The target is a secretion system C-terminal sorting domain-containing protein from Bacteroidota.

Target sequence: MKKNYLLIIVLLTSTLSFGQLSNSEPRNGYNQIDGFAVYPNPITNGSFRISFTQGTTKELKVYDMLGKLVLAKNVRRNVLIKVDKLNPGIYILRVEEDGKKATRKLVIE

Starting antibody Fv, with heavy (HC) and light (LC) chains each numbered sequentially: VH: EVQLVESGGGLVQPGGSLRLSCEASEITGELPLMNWVRQAPGKGLEWVSIIGAFDKINYADSVKGRFTISRDNSKNTMYLQMNSLRAEDTAVYYCARMGFGHYFDFWGQGTLVTVSS VL: QSVLTQPPSVSAAPGQKVTISCSGSSSNIGSNGVSWYQQLPGTAPKLLIYDNNKRPSGIPDRFSGSKSGTSATLGITGLQTGDEADYYCGTYGGSDSPLVFGGGTKLTVL

A model of the two together, with the target as the first chain:
Amino acid sequence: MKKNYLLIIVLLTSTLSFGQLSNSEPRNGYNQIDGFAVYPNPITNGSFRISFTQGTTKELKVYDMLGKLVLAKNVRRNVLIKVDKLNPGIYILRVEEDGKKATRKLVIE
Amino acid sequence: EVQLVESGGGLVQPGGSLRLSCEASEITGELPLMNWVRQAPGKGLEWVSIIGAFDKINYADSVKGRFTISRDNSKNTMYLQMNSLRAEDTAVYYCARMGFGHYFDFWGQGTLVTVSS
Amino acid sequence: QSVLTQPPSVSAAPGQKVTISCSGSSSNIGSNGVSWYQQLPGTAPKLLIYDNNKRPSGIPDRFSGSKSGTSATLGITGLQTGDEADYYCGTYGGSDSPLVFGGGTKLTVL
Repeated sequence: MKKNYLLIIVLLTSTLSFGQLSNSEPRNGYNQIDGFAVYPNPITNGSFRISFTQGTTKELKVYDMLGKLVLAKNVRRNVLIKVDKLNPGIYILRVEEDGKKATRKLVIE
Repeated sequence: EVQLVESGGGLVQPGGSLRLSCEASEITGELPLMNWVRQAPGKGLEWVSIIGAFDKINYADSVKGRFTISRDNSKNTMYLQMNSLRAEDTAVYYCARMGFGHYFDFWGQGTLVTVSS
Repeated sequence: QSVLTQPPSVSAAPGQKVTISCSGSSSNIGSNGVSWYQQLPGTAPKLLIYDNNKRPSGIPDRFSGSKSGTSATLGITGLQTGDEADYYCGTYGGSDSPLVFGGGTKLTVL
């Protein structure tokens, strides 16, 4: 890779991120937040679950592919997020806690 | 810090074509939402096109079907292919990075396109 | 013309304060963050204010922004001759456009 470029990608850290595959293809997104998991993805029933190791409050935001904020919520350890009002498509999930960030591609069917 | 440099502007006759380039010298964090914005002489700013997350693309109605935005990740460069150019397309063309939440935080210095008989 | 309305020009003396208005609708300014851009003569636009009232690094605090209902305001205090420029507001333009601009306001410092 000759230059850095921004993707919704997986980054490896000492706290564990799963590595990238060839041609800069992202897999699990960027993650600095311990225990962060999202399931199911693709989302088939209008909701998904998000979980973390720590029970501290995190700010969750979902954006469309052109950068419009479509959902914002403060979340804790394990929570169900309803997205039944969002159209099917690809979205970007971002989570932030005290400067730490996590990012995932969400697919709503 | 991001620096954006446009190139490829020039004088072209109506019906002609040009390809603009925007090279980013540095990218930090996530993939930027990249845009073309134009300004006709003596006029205001007009959004032209976006290439967003996962290369989601959109265009202003005034250029749909004539302009094509694209990106080459290996060169950290965005392009605007402009076909079937009209006098009304005469403008300085800026590339601009957009943050999530819809504001342009970095702008290039622009490249002039003149469409004239 | 523009869906966002700005006065075509404003003027004030050095050291004074000026405000520049930007009027829109409930679907744009009323529901979305507003940004402001300065364009000095012969140069590219530069971000002054985003998300209604936030300044990026390097923008002095004599530039301020606010929003009320469907209207936004850029405030500039301690005017300097170097502030003479065109000023544009911008906000979410809807499904067809990620951003729409006001028509611009020429600030003259007398």

All structures and effects described here come from computational prediction, not from measurement.

The first design makes LC D96N in CDR-L3, where the aspartate has no stable contact with the target. Predicted affinity is essentially unchanged. The asparagine finds no partner either, although the pose shifts and HC Gly29 gains a backbone hydrogen bond to target Tyr30. The charge seems to matter little here, and the starting sequence remains the working design.

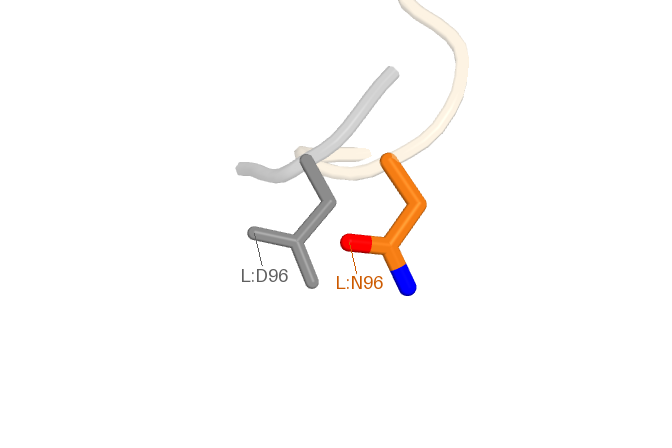
LC D96N, with the old side chain in gray and the new one in orange; target residues, blue in these close-ups, are too distant to be drawn. Each close-up shows one of several predicted models, with close polar atoms joined by dashes; a bond that most other predictions lack is treated as absent in the text.

HC F100Y changes a CDR-H3 phenylalanine that rests against target Tyr63 and Gly67. Predicted affinity rises, and this becomes the working design. Tyrosine keeps those contacts and also reaches target Ile92 and Arg94. Its hydroxyl probably extends the ring toward a surface that is partly hydrophobic and partly polar. As the pose adjusts, HC Glu30 trades its salt bridge with target Arg94 for contacts with target Gly29, Tyr30 and Thr103.

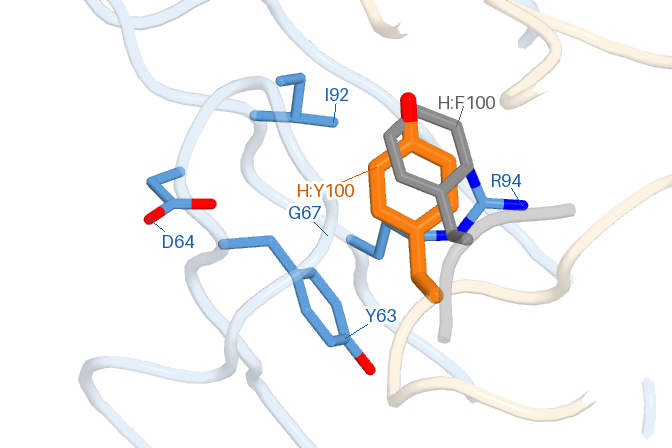
HC F100Y with target Tyr63, Gly67, Ile92 and Arg94.

HC Y100H alters the same position, where tyrosine now spans target Tyr63, Gly67, Ile92 and Arg94. This design is far less likely to bind, by the model, and cannot be placed on the target with confidence. Histidine's smaller, more polar ring may be unable to cover the patch. Tyrosine stays.

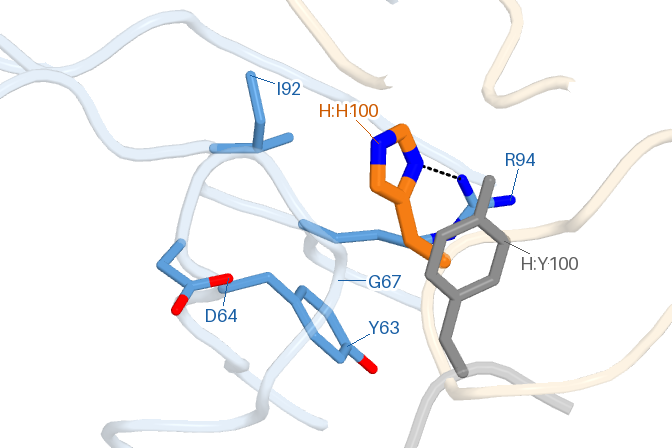
HC Y100H with target Tyr63, Gly67, Ile92 and Arg94.

Next door, HC G101D replaces a glycine whose backbone hydrogen-bonds to the backbone of target Gly67. Computed binding goes down. The antibody adopts a different pose, in which the aspartate forms a salt bridge with target Lys61 and a hydrogen bond with target Tyr63. These apparently do not repay the lost backbone pairing, which may need the close approach that glycine allows. The change is dropped.

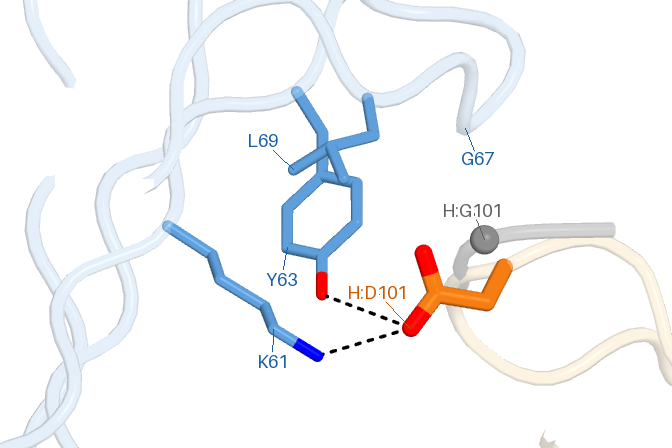
HC G101D with target Lys61, Tyr63, Gly67 and Leu69.

HC H102N changes a CDR-H3 histidine that hydrogen-bonds to the backbone of target Leu66, Gly67 and Lys68 and lies against the latter two. The predicted effect is positive, and the change joins the working design. Asparagine retains just the bond to Leu66, while HC Glu30 loses its packing on target Gly29 and its bond to the target Tyr30 backbone. The contacts do not explain the gain, though a compact amide may sit more comfortably beside this loop.

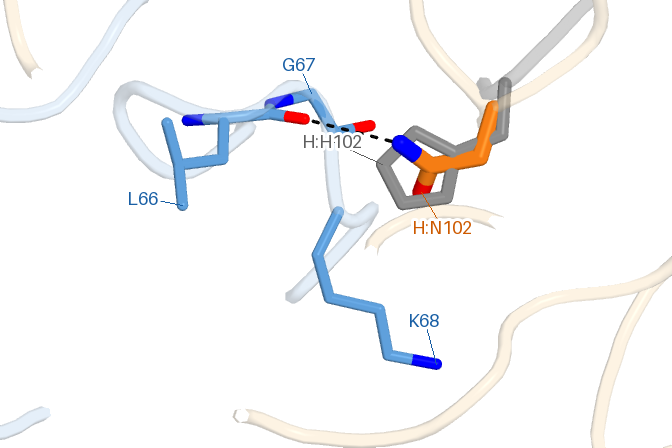
HC H102N with target Leu66, Gly67 and Lys68.

In CDR-L3, LC P98V replaces a proline that only grazes target Leu66. The design scores level with the working design and is not kept. Valine makes the same marginal contact, so either small nonpolar residue seems adequate. The shifted pose lacks a backbone hydrogen bond between HC Glu30 and target Arg94.

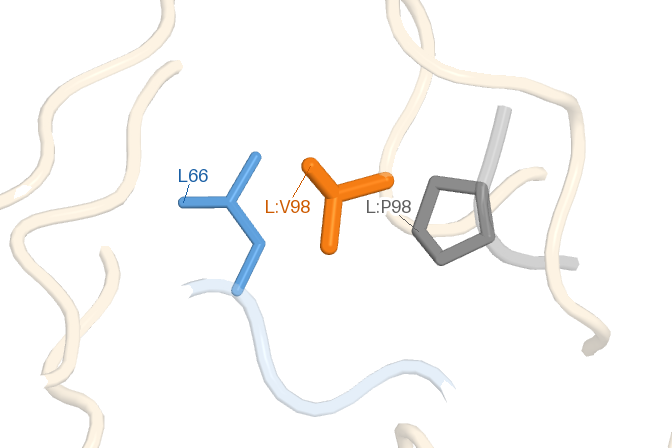
LC P98V with target Leu66.

HC L33Y enlarges a CDR-H1 leucine that brushes target Met65, Leu66 and Gly67. Predicted affinity falls, so leucine stays. The tyrosine packs against all of them and hydrogen-bonds to the backbone of target Asp64. However, HC Tyr100 loses target Gly67, which HC Asn102 now touches, and the HC Glu30 bond to target Arg94 disappears. The bulky ring probably makes its contacts at the expense of its neighbors' fit.

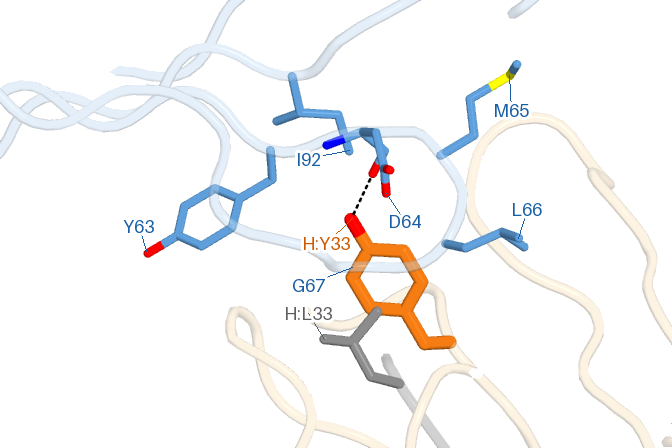
HC L33Y with target Asp64, Met65, Leu66 and Gly67.

LC Y92F removes the hydroxyl from a CDR-L3 tyrosine that lies against target Lys68. Computed binding goes down sharply, and the change is discarded. The ring still meets the lysine, but LC Asn32 loses its hydrogen bond to it, and HC Glu30 loses contact with target Tyr30 and Arg94. The hydroxyl may help organize the polar surroundings of Lys68, although it shows no direct bond to the target.

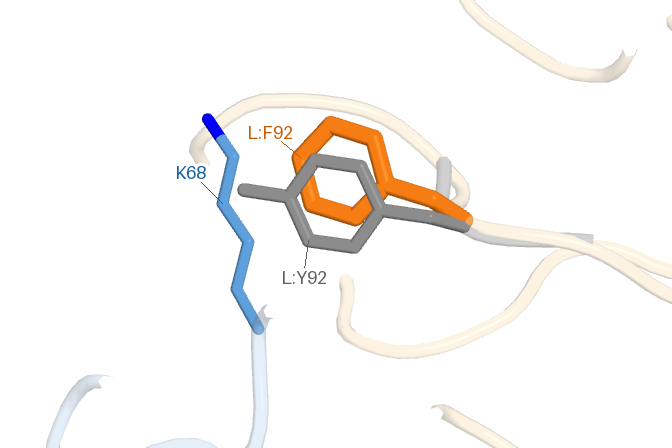
LC Y92F with target Lys68, the old binder overlaid on the new pose.

HC G29D adds a charge at a CDR-H1 glycine with no lasting target contact. The predicted effect is neutral, and glycine is retained. The aspartate does form a salt bridge with target Arg94, but such a pair may only just offset the cost of shedding water and restricting a flexible loop.

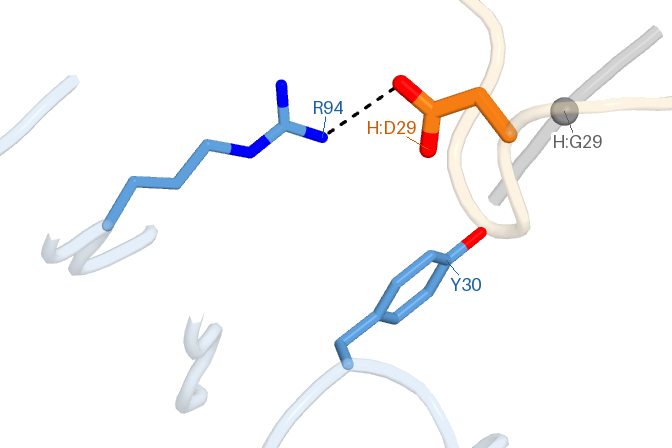
HC G29D with target Tyr30 and Arg94, the old binder overlaid on the new pose.

HC Y100G removes the side chain that covers target Tyr63, Gly67, Ile92 and Arg94. The design scores far below the working design and is set aside. As with histidine, no reliable pose emerges. Losing the ring presumably leaves the patch bare, and glycine may also loosen CDR-H3.

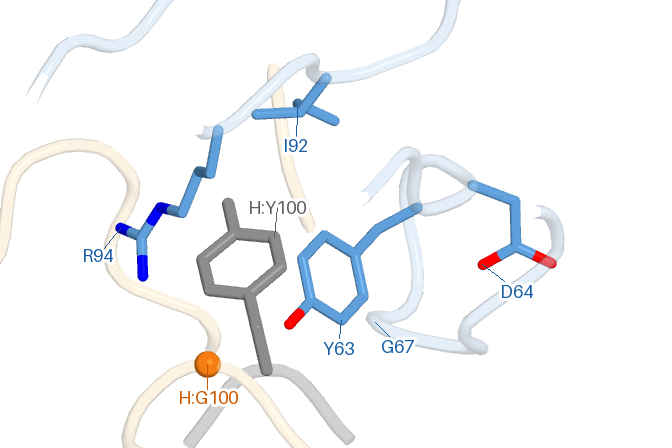
HC Y100G overlaid on the earlier pose, with target Tyr63, Gly67, Ile92 and Arg94.

In CDR-H2, HC G52T gives a side chain to a glycine lightly touching target Met65 and Leu66. The predicted effect is negative, so glycine stays. Threonine makes no firmer contact, and neighboring HC Ala53 loses both its packing and its backbone hydrogen bond with target Met65. HC Asn102 gains target Gly67, while HC Glu30 loses target Tyr30. The branched side chain probably disturbs the close fit of the CDR-H2 backbone.

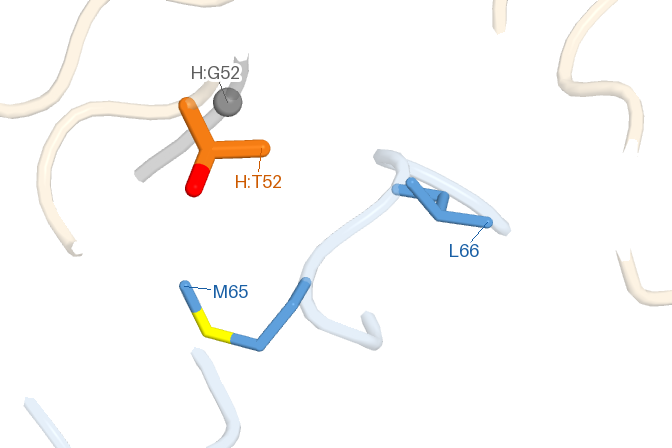
HC G52T with target Met65 and Leu66, the old binder overlaid on the new pose.

HC F54L changes the CDR-H2 phenylalanine that sits on target Met65, Ile90, Ile92 and Lys105. The model rates this design less likely to bind, and it is not adopted. Leucine keeps Met65 and Lys105 but misses both isoleucines, suggesting that this hydrophobic surface needs the breadth of a ring.

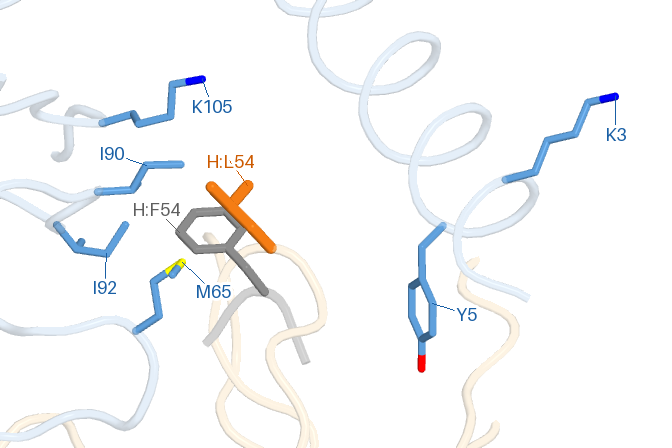
HC F54L with target Met65, Ile90, Ile92 and Lys105.

HC D55Q replaces the adjacent aspartate, which has no consistent contact with the target. Predicted affinity falls steeply, and the change is rejected. The model no longer settles on a pose. Direct contacts offer no explanation, but the aspartate may support the CDR-H2 turn that presents HC Ala53 and Phe54.

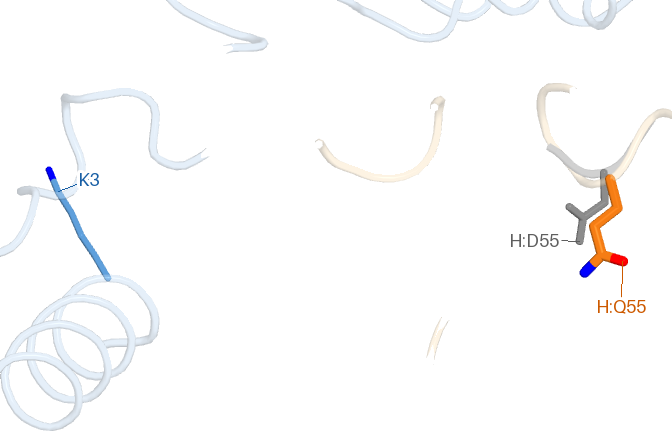
HC D55Q with target Lys3.

HC P32R changes a CDR-H1 proline that likewise makes no regular target contact. Computed binding goes up, and this becomes the working design. Arginine has no steady partner either, and HC Glu30 lets go of target Tyr30 and Arg94 as the pose shifts. The benefit is not evident from the contacts; removing proline's constraint may let the loop settle differently.

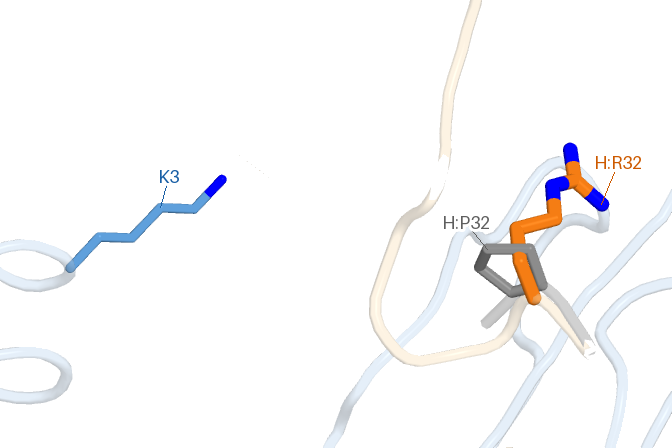
HC P32R with target Lys3.

HC Y100L puts an aliphatic residue in place of the tyrosine on target Tyr63, Gly67, Ile92 and Arg94. It scores below the working design, which keeps tyrosine. Leucine holds Tyr63 and Ile92 but not Gly67 or Arg94, and HC Phe54 slips off target Ile92. Together with the phenylalanine, histidine and glycine results, this suggests that hydrophobic bulk sustains the pose, while tyrosine's length and flat face complete the fit.

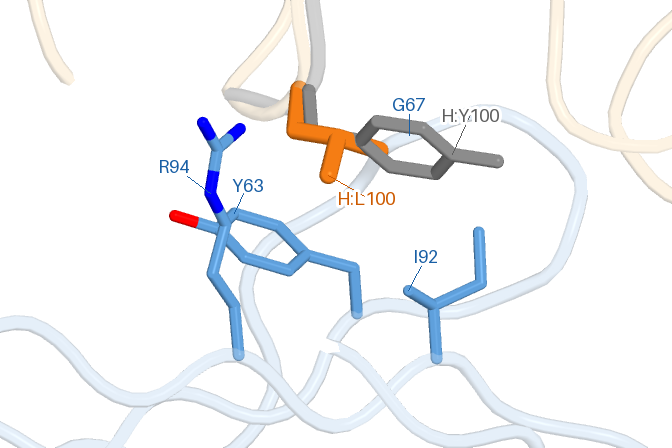
HC Y100L with target Tyr63, Gly67, Ile92 and Arg94, the old binder overlaid on the new pose.

HC I50V shortens a CDR-H2 isoleucine packed against target Leu66. The predicted effect is strongly negative, and isoleucine stays. Valine scarcely reaches the leucine, and the interface rearranges. HC Phe54 loses target Ile92, and HC Tyr100 leaves target Tyr63 and Gly67 for Thr103. New contacts from HC Leu31 to target Lys105 and HC Leu33 to target Leu66 do not compensate. A single methyl group seems to help keep the whole interface in register.

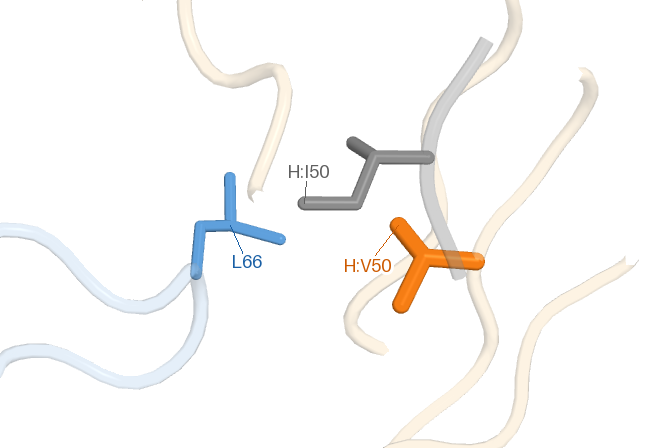
HC I50V with target Leu66.

HC T28L replaces a CDR-H1 threonine that has no stable target contact. Predicted affinity holds steady, and the change is not carried forward. Leucine also stays clear of the target, so its extra hydrophobic surface presumably has nothing to bury itself against.

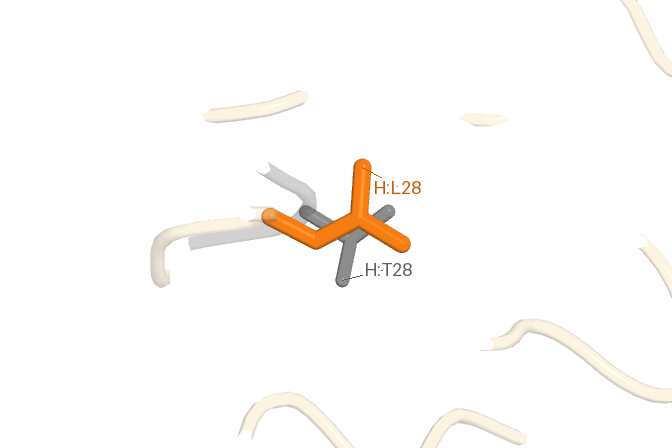
HC T28L, the old binder overlaid on the new pose, with no target residue near enough to draw.

The best design combines HC P32R/F100Y/H102N. It has a confidently predicted interface and scores far above the starting antibody.

Final sequence: VH: EVQLVESGGGLVQPGGSLRLSCEASEITGELRLMNWVRQAPGKGLEWVSIIGAFDKINYADSVKGRFTISRDNSKNTMYLQMNSLRAEDTAVYYCARMGYGNYFDFWGQGTLVTVSS VL: QSVLTQPPSVSAAPGQKVTISCSGSSSNIGSNGVSWYQQLPGTAPKLLIYDNNKRPSGIPDRFSGSKSGTSATLGITGLQTGDEADYYCGTYGGSDSPLVFGGGTKLTVL

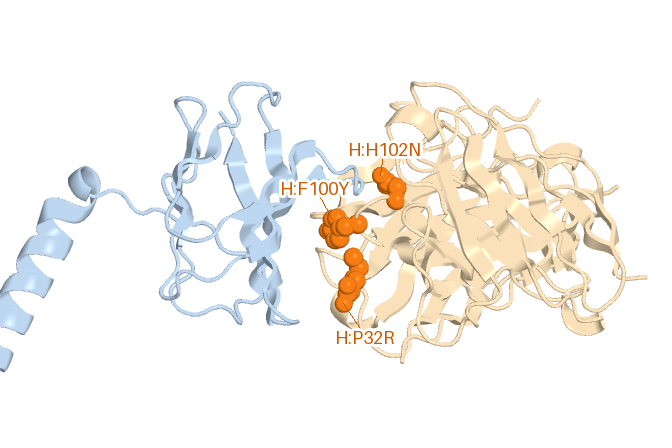
The final complex, with the target in pale blue, the antibody in pale orange and the changed side chains as orange spheres.

The predictions favor a binder that closely surrounds the target loop from Met65 to Lys68 and covers the strands beside it with aromatic rings. Tyrosine at HC 100 spans target Tyr63, Gly67, Ile92 and Arg94, while phenylalanine at HC 54 covers target Met65, Ile90, Ile92 and Lys105. Target Leu66 calls for the full length of HC Ile50, and HC Lys56 also packs against this part of the loop. Target Lys68 is best met by tyrosine at LC 92, hydroxyl included, along with a hydrogen bond from LC Asn32.

Near the target loop's backbone, the model prefers small residues: HC Ala53 pairs with Met65, HC Gly101 with Gly67, and HC Asn102 bonds to Leu66. It also favors keeping HC Asp55 and having arginine rather than proline at HC 32, although neither steadily touches the target. The changes to avoid are those that shrink the packing residues or add bulk at HC 33, 52 or 101. Extra salt bridges bring no predicted gain in these designs, and new contacts count for little when they displace the existing fit.